The target was the head-to-tail stopper protein, with the sequence: MAELIDEEFADWMEPVHVRTRVGEGAWGSTYSDEVEVTCNWAFANRVAQSSDGSTITSSTQITAGARYRSTFTEGSLVTLPDDPHEYKVIEVRTWPGADSQVEVFLV

The starting binder was a nanobody, numbered sequentially rather than by an antibody scheme: EVQLVESGGGLVQPGRSLTLSCAASGSISSINNMGWYRQAPGKQRELVAAIQGDRIKYADSVKGRFTISRDNAKNSIYLQMNSLRPEDTALYYCARVNPLTFSPAYWGQGTQVTVSS

This is the structural model for those sequences.
Amino acid sequence: MAELIDEEFADWMEPVHVRTRVGEGAWGSTYSDEVEVTCNWAFANRVAQSSDGSTITSSTQITAGARYRSTFTEGSLVTLPDDPHEYKVIEVRTWPGADSQVEVFLV
Amino acid sequence: EVQLVESGGGLVQPGRSLTLSCAASGSISSINNMGWYRQAPGKQRELVAAIQGDRIKYADSVKGRFTISRDNAKNSIYLQMNSLRPEDTALYYCARVNPLTFSPAYWGQGTQVTVSS
């Protein structure tokens, strides 16, 4: 289902580029071709939990439609507009009460 | 239970300042995505200011006069209101907003601001 976004905040929806982690190969993780996802992102220090149970302070979060859950797998690489840092997905969390979106925690 | 408690409203003369506070408690785990809204008698509730992480948005009618801020240590957000005008008279609400749609999800009880001579 399409997201219902308040028009006053349309300018906060920006393209990010994602290389989804799809597996492991002989020389480390393997990734999909790069795809563009229009989503909302912001800098904030927030605690995230990786799949092994450890906690990590995430510097950046993305909010995106739930259809992108499989795009942002743990270990996927994300590039933000005008930011040279290549972010890594630590955790994907469901937003409470809104099955139509996910929160993605990056480092 | 999620609770948002606004405070700091009052009766003030035009041109004066007020600071509103909103304290979050209960099951609210993050004040990363918050907003201030207001409702004047007979009007719809309208956005005043929103904050998401390091990003801030203001309604055009308050730009340059109002400042939203967040203090994570106190689990609170604030609205500094300068150069108040009679048209700023309203019940002011704090809300937690959805970070994708920007729709308010949880509301406080409101604090009244009245700007009159």
């Amino acid at each position: 289902m399409a997201e219902l976004i308040d028009e006053e905040f349309a300018d906060w929806m920006e393209p990010v580029h994602v290389r989804t982690r799809v597996g492991e190969g002989a020389w480390g993780s393997t990734y999909s071709d790069e795809v563009e996802v229009t989503c909302n992102w912001a800098f904030a220090n927030r605690v995230a939990q990786s799949s092994d149970g450890s906690t990590i302070t995430s510097s950046t979060q993305i909010t995106a439609g739930a259809r992108y859950r499989s795009t942002f797998t743990e270990g996927s690489l994300v590039t933000l507009p005008d930011d040279p840092h290549e972010y890594k997905v630590i955790e994907v969390r469901t937003w409470p009460g809104a099955d139509s979106q996910v929160e993605v925690f990056l480092v | 239970e999620v609770q948002l408690v606004e405070s700091g409203g009052g009766l003030v003369q035009p041109g004066r300042s007020l600071t509103l506070s909103c304290a979050a408690s209960g099951s609210i785990s993050s004040i990363n995505n918050m907003g201030w809204y207001r409702q004047a008698p007979g009007k719809q509730r309208e956005l005043v200011a929103a904050i998401q992480g390091d990003r801030i948005k203001y309604a055009d009618s308050v730009k340059g006069r109002f400042t939203i801020s967040r203090d994570n240590a106190k689990n609170s957000i604030y609205l500094q209101m300068n150069s108040l005008r009679p048209e700023d008279t309203a019940l002011y609400y704090c809300a937690r907003v959805n970070p994708l749609t920007f729709s308010p999800a949880y509301w406080g009880q409101g604090t009244q601001v009245t700007v009159s001579s």

All structures and changes in binding were predicted by computer, and none was measured experimentally.

The first mutant carried D54G in CDR2, where D54 had rested against target F43 and hydrogen-bonded to its backbone. The predicted consequence was weaker binding, so the starting design remained the reference, the design on which each new mutant was built. No reliable pose emerged, but glycine may have cost the F43 contacts or loosened the loop.

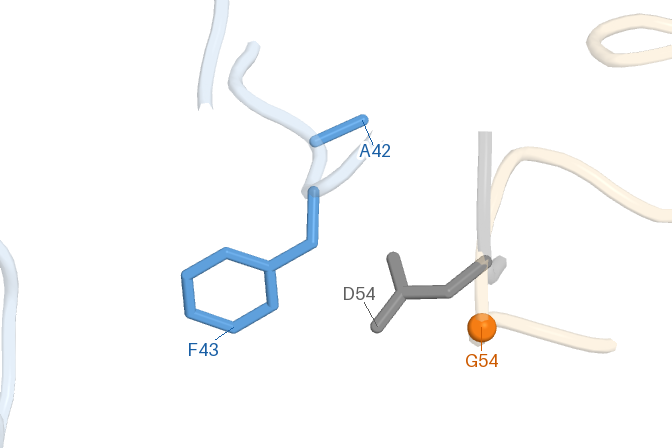
D54G is shown with target A42 and F43, with the old side chain in gray, the new one in orange and target residues in blue. The close-ups each come from a single predicted structure, whose polar contacts are dashed; the text counts only contacts that most of the models share.

R96M replaced a CDR3 arginine that only grazed target W95. With this swap, affinity was expected to decrease, and it was dropped. The mutant could not be placed with confidence, and so faint an original contact did not explain the loss.

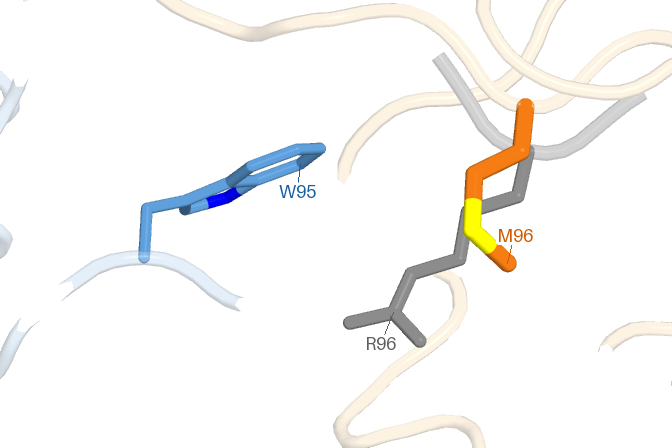
R96M is shown with target W95.

P99Q and T101Y were combined in CDR3. P99 had lain against target T63 and W95 and made a backbone hydrogen bond to N40, while T101 had contacted target L4 and paired backbones with D6. The mutant was classed as probably a far worse binder and was set aside. Its pose was uncertain. Losing proline's rigidity or adding a bulky tyrosine could each have distorted the loop.

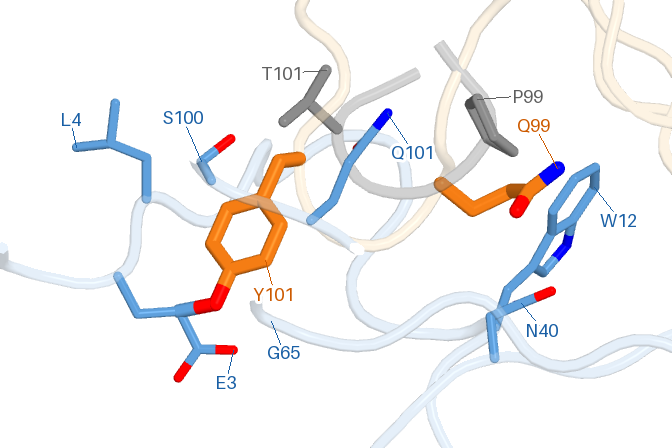
P99Q and T101Y are shown with target residues including L4, W12, N40 and Q101.

T101V changed only the threonine beside target L4 and D6. Recognition of the target was predicted to deteriorate, and T101 was kept. In a shifted pose, valine merely brushed target D6 and S100, and binder P99 lost target N40 and T63, although new contacts formed elsewhere. Because the two side chains are similar in size, the threonine hydroxyl may have helped position the loop for backbone pairing.

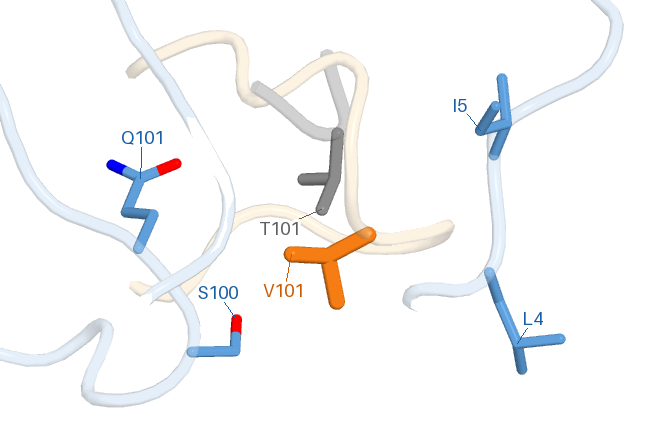
T101V is shown with target L4, I5, S100 and Q101.

The next mutant joined S30Y in CDR1 with R55L in CDR2. S30 had scarcely reached target R46, whereas R55 had contacted target W12 and A42, hydrogen-bonded to the W12 and W41 backbones and formed a salt bridge with E14. The pair was likely a large setback and was discarded. No dependable pose was found, but leucine could supply neither the charge nor the side-chain hydrogen bonds of arginine. An effect of Y30 could not be excluded.

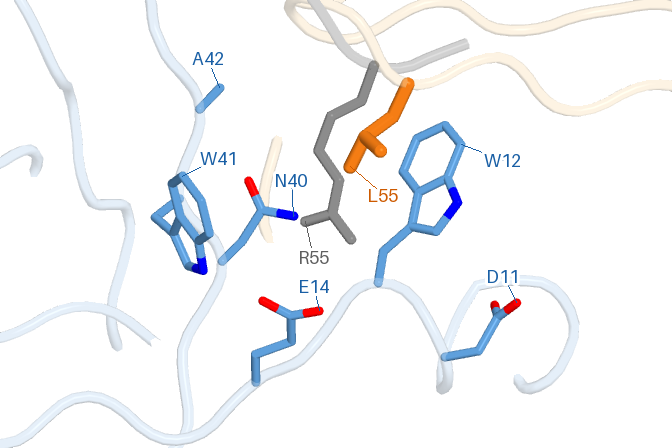
R55L is shown with target residues including W12, E14, W41 and A42.

N33A, D54G, R55K and S103R were made together. N33 in CDR1 had grazed target W95, D54 and R55 had held the target backbone at F43, W41 and W12, and S103 in CDR3 had no steady partner. The computed consequence was stronger binding, and this mutant became the reference. K55 kept the hydrogen bonds to target W12 and W41 without the E14 salt bridge, R103 brushed target L4, and A33 and G54 made no lasting contact. Binder I31 gained target A44 and Q61, and binder Q52 gained A42. No single swap could be credited, but the cost of D54G alone was apparently offset in this setting.

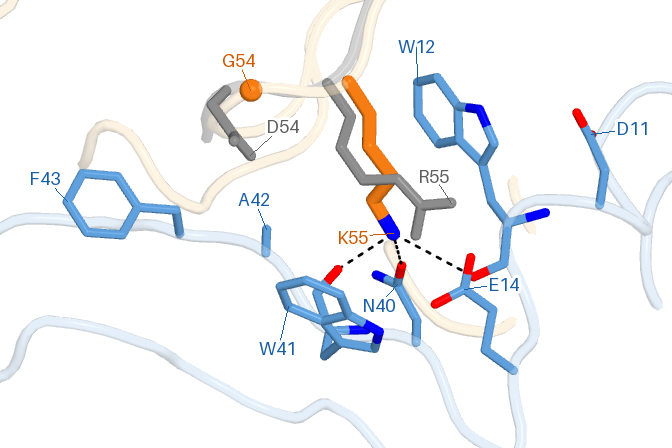
R55K and D54G are shown with target residues including W12, E14, W41 and F43.

G53N and L100G altered a CDR2 glycine at the edge of target F43 and a CDR3 leucine nestled among target E3, A64, G65 and Q101. With both swaps, affinity was predicted to fall, and the reference stood. N53 met target A42 and hydrogen-bonded to the F43 backbone, while G100 made only a backbone hydrogen bond to target Q101. The lost leucine packing probably outweighed the gains.

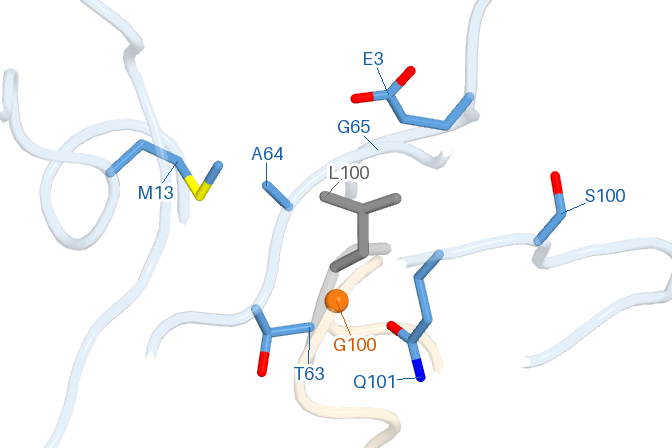
L100G is shown with target residues including E3, A64, G65 and Q101.

Another mutant combined S29D, I31Q, Q52M and K55R. In CDR1, S29 had hydrogen-bonded to target R46, and I31 had contacted target A44, R46 and Q61. In CDR2, Q52 had hydrogen-bonded to target N40, and K55 to the target W12 and W41 backbones. This was probably a worse binder and was not pursued. D29 hardly reached R46, Q31 traded its packing for a hydrogen bond to target T63, and M52 touched N40 without bonding to it. R55 gained a salt bridge to target E14 but lost W41. Any of these losses might have been responsible.

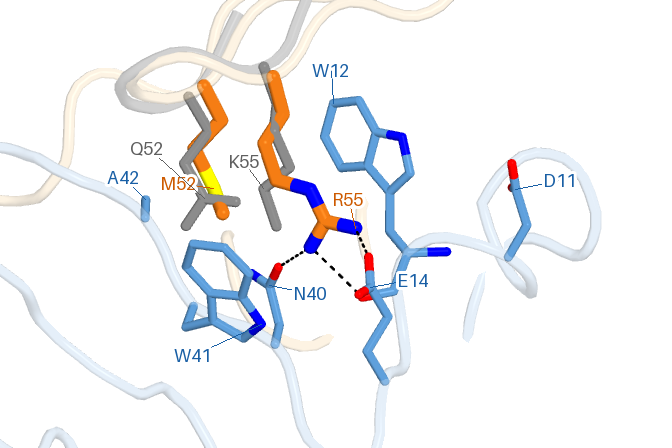
K55R and Q52M are shown with target residues including W12, E14, N40 and W41.

G53S, K57G, P99L and F102V spanned CDR2 and CDR3. G53 had bordered target F43, and K57 had lain across target E8, F9 and W12 with a salt bridge to D11. P99 had contacted target T63, and F102 had sat among target I5, F9, W12, M13 and N40. Recognition was predicted to deteriorate sharply, and no swap was kept. The pose moved, with S53 bonding to the F43 backbone and L99 meeting W12 and N40, while G57 and V102 made only glancing contacts. Removing two large side chains from target F9 and W12 was a plausible cause.

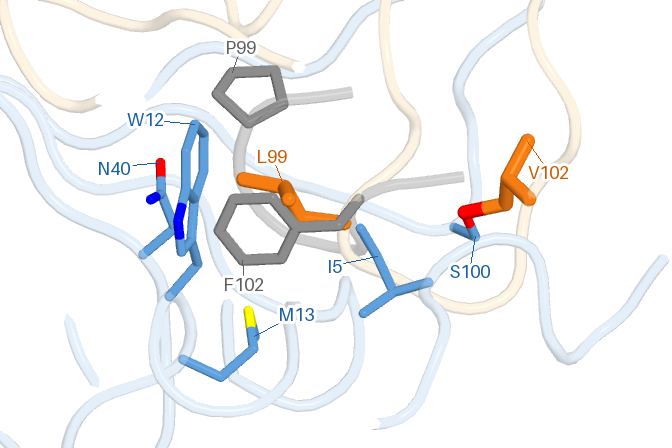
F102V and P99L are shown with target I5, W12, M13, N40 and S100, with the old binder overlaid on the new pose.

I31T and L100I changed the isoleucine against target A44, R46 and Q61 and the leucine against target E3, A64, G65 and Q101. The pair was likely a setback and was dropped. T31 exchanged R46 for target A42, I100 exchanged E3 and G65 for target T63, and binder N98 lost its hydrogen bond to target Q101. A more polar residue at 31 or branching nearer the backbone at 100 may have fitted less well.

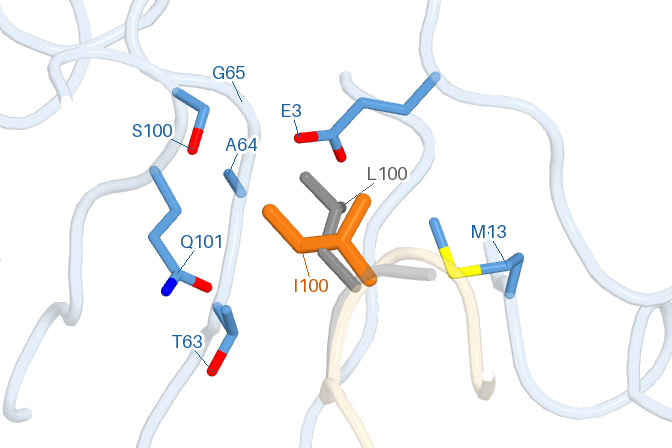
L100I is shown with target residues including E3, T63, A64 and Q101.

I31V shortened the same CDR1 side chain beside target A44, R46 and Q61. The predicted consequence was essentially preserved binding, and the reference kept I31. Valine retained A44 and Q61, suggesting that this position's contact with R46 mattered little.

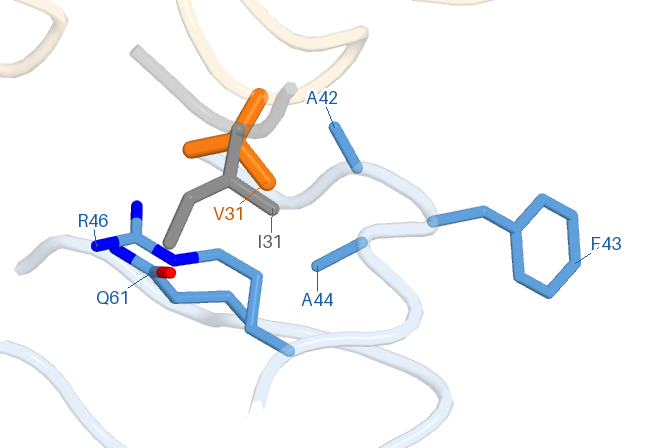
I31V is shown with target residues including A44, R46 and Q61.

S30D and V97F replaced a CDR1 serine that skimmed target A44 and N45 and a CDR3 valine with no stable target contact. With these swaps, affinity was expected to increase, and both entered the reference. F97 settled against target F9, while D30 lightly touched target A42 and F43. Binder I31 moved from target A44 toward N40 and W41, and binder K55 lost its bond to W41. Added aromatic packing was a plausible source of the gain, although neither swap was tested alone.

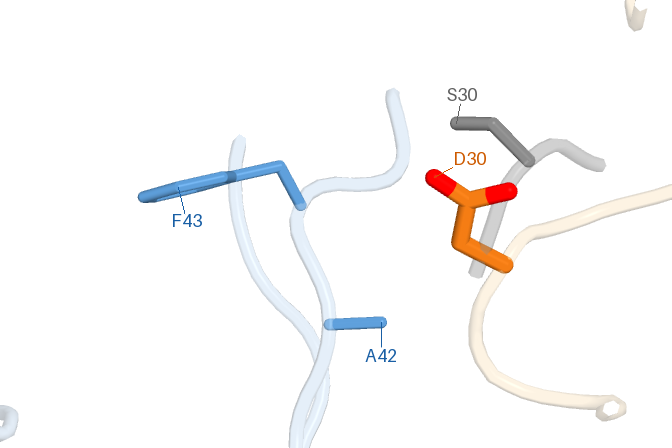
S30D is shown with target A42 and F43, with the old binder overlaid on the new pose.

I31T was then paired with K57V. I31 had contacted target N40, W41, A42 and Q61, while K57 had covered target F9 and W12, hydrogen-bonded to the E8 backbone and formed a salt bridge with D11. The mutant was rated as probably a worse binder and was not adopted. T31 retained only Q61, and V57 rested on E8, F9 and W12 without either polar bond. Hydrophobic contact alone may have been insufficient at this acidic patch, though T31 could also have contributed.

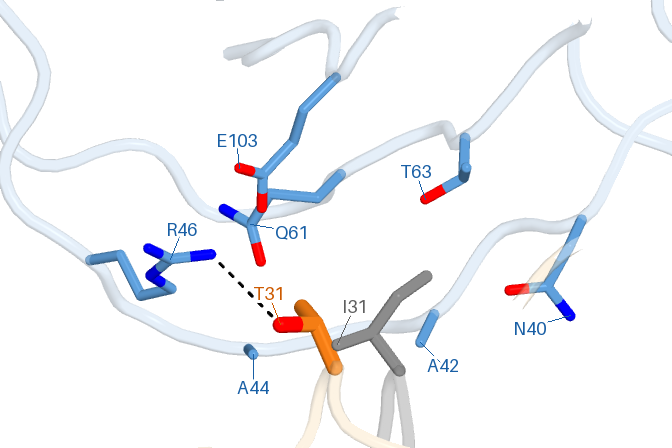
I31T is shown with target residues including N40, A42, A44 and Q61.

F102R replaced the CDR3 ring surrounded by target I5, F9, W12, M13 and N40. Recognition was predicted to deteriorate greatly, and F102 stayed. The binder shifted, leaving R102 against target D6 and F9 and pulling binder I31 off target N40 and W41. A charged side chain was probably ill suited to this largely hydrophobic pocket.

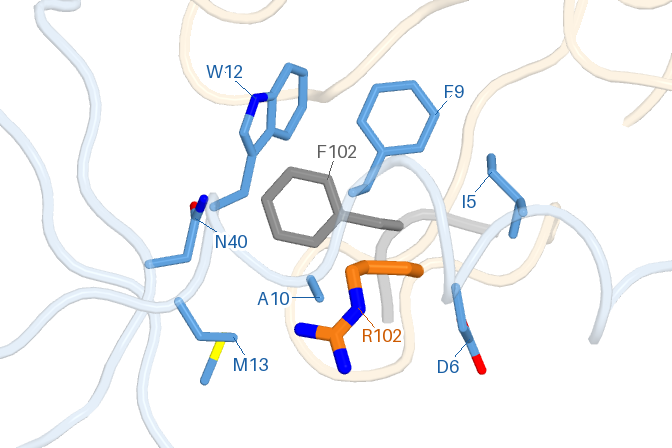
F102R is shown with target residues including I5, D6, F9, W12 and M13.

I51W enlarged a CDR2 residue in marginal contact with target W12. It was likely an improvement, and the mutant became the reference. W51 itself still only grazed W12, but binder Q52 gained target A42 and a hydrogen bond to the W41 backbone, and binder G53 paired backbones with target F43. Binder I31 lost target N40 and W41. The tryptophan therefore seemed to act indirectly, aligning CDR2 with the target strand.

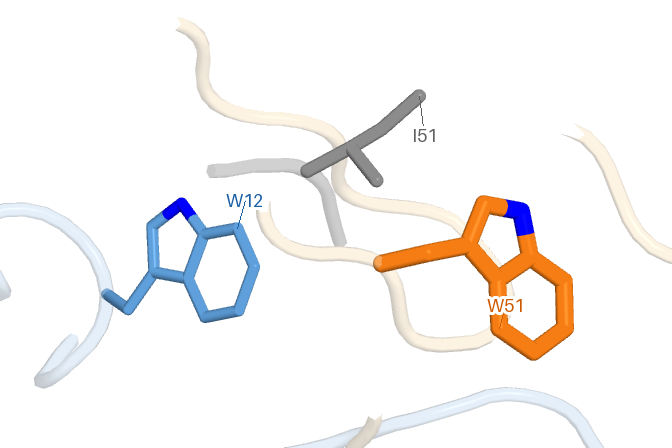
I51W is shown with target W12.

D30S, K55R, I56T and R103S were introduced together. D30 had hydrogen-bonded to the target N45 backbone, and K55 had bonded to target E14, N40 and the W12 and W41 backbones. I56 and R103 had only brushed target W12 and L4, respectively. The modelled consequence was much weaker binding, and the reference was unchanged. S30 lost N45, R55 retained only W12, T56 remained peripheral and S103 had no steady contact. Binder Q52 and G53 also lost their bonds to the target backbone. Disruption of this polar network probably contributed, but could not be assigned to one swap.

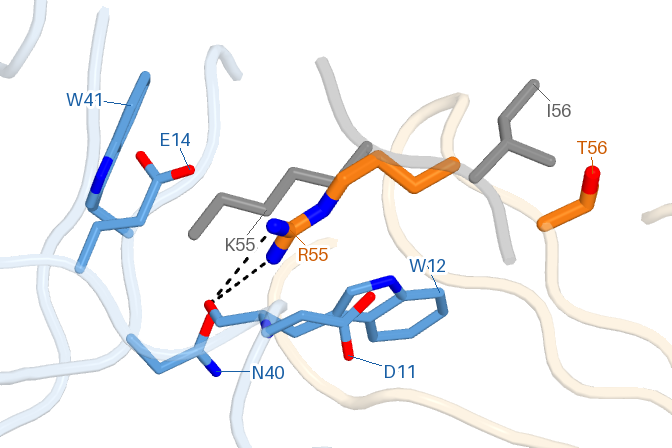
K55R and I56T are shown with target D11, W12, E14, N40 and W41.

K55H changed only the lysine that linked target W12, E14, N40 and W41. With this swap, affinity was expected to decrease, and K55 was retained. Histidine still contacted W12 and W41 and bonded to the W41 backbone, but it lost the bonds to W12 and N40, and a hydrogen bond replaced the E14 salt bridge. The shorter, mostly neutral ring probably could not match lysine's reach and charge.

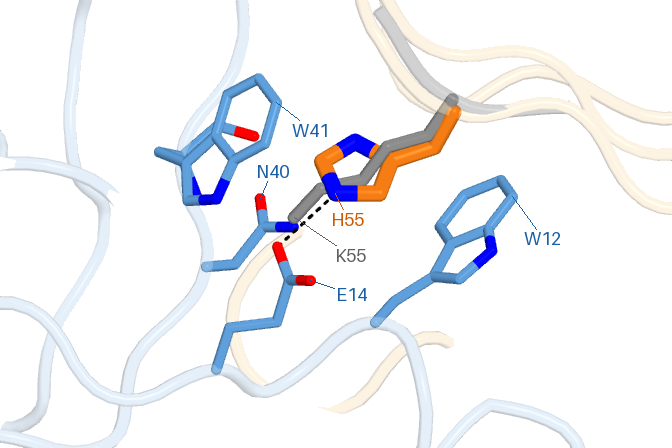
K55H is shown with target W12, E14, N40 and W41.

The best design carried S30D, N33A, I51W, D54G, R55K, V97F and S103R. It had a confidently modelled interface and was predicted to bind far better than the starting nanobody. Its sequence was: EVQLVESGGGLVQPGRSLTLSCAASGSISDINAMGWYRQAPGKQRELVAAWQGGKIKYADSVKGRFTISRDNAKNSIYLQMNSLRPEDTALYYCARFNPLTFRPAYWGQGTQVTVSS

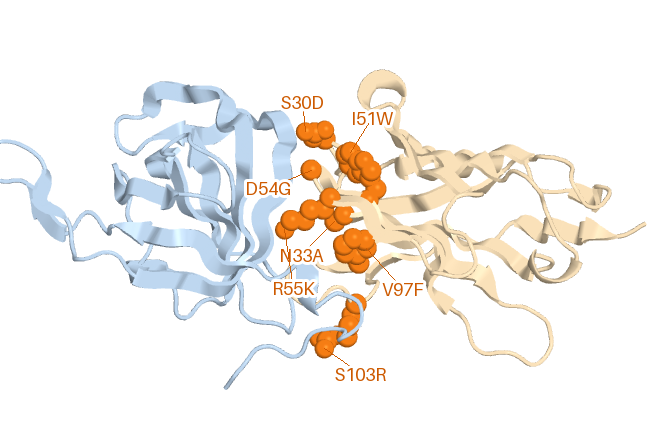
The final complex is shown with the target in pale blue, the binder in pale orange and the side chains that differ from the start as orange spheres.

Overall, the predictions favored a binder that covered target F9 and W12 with hydrophobic groups and hydrogen-bonded along the target strand from N40 to N45. Aromatic F102 was central to the first task, joined by binder L47, A50 and F97. Nearby, the favored CDR3 had proline at 99 against target T63 and W95, leucine at 100 against target A64 and Q101, and threonine at 101 paired with the target D6 backbone. In CDR2, long, positively charged lysines at 55 and 57 met target E14 and D11, while polar Q52 and the G53 backbone held the strand, apparently supported by bulky W51. Position 31 tolerated valine.

The predictions argued against arginine at 102, valine at 101, histidine at 55 and methionine at 96, and against D54G alone in the starting design. Combined swaps gave less direct grounds for avoiding replacement of P99 or L100, or loss of the charge at 57.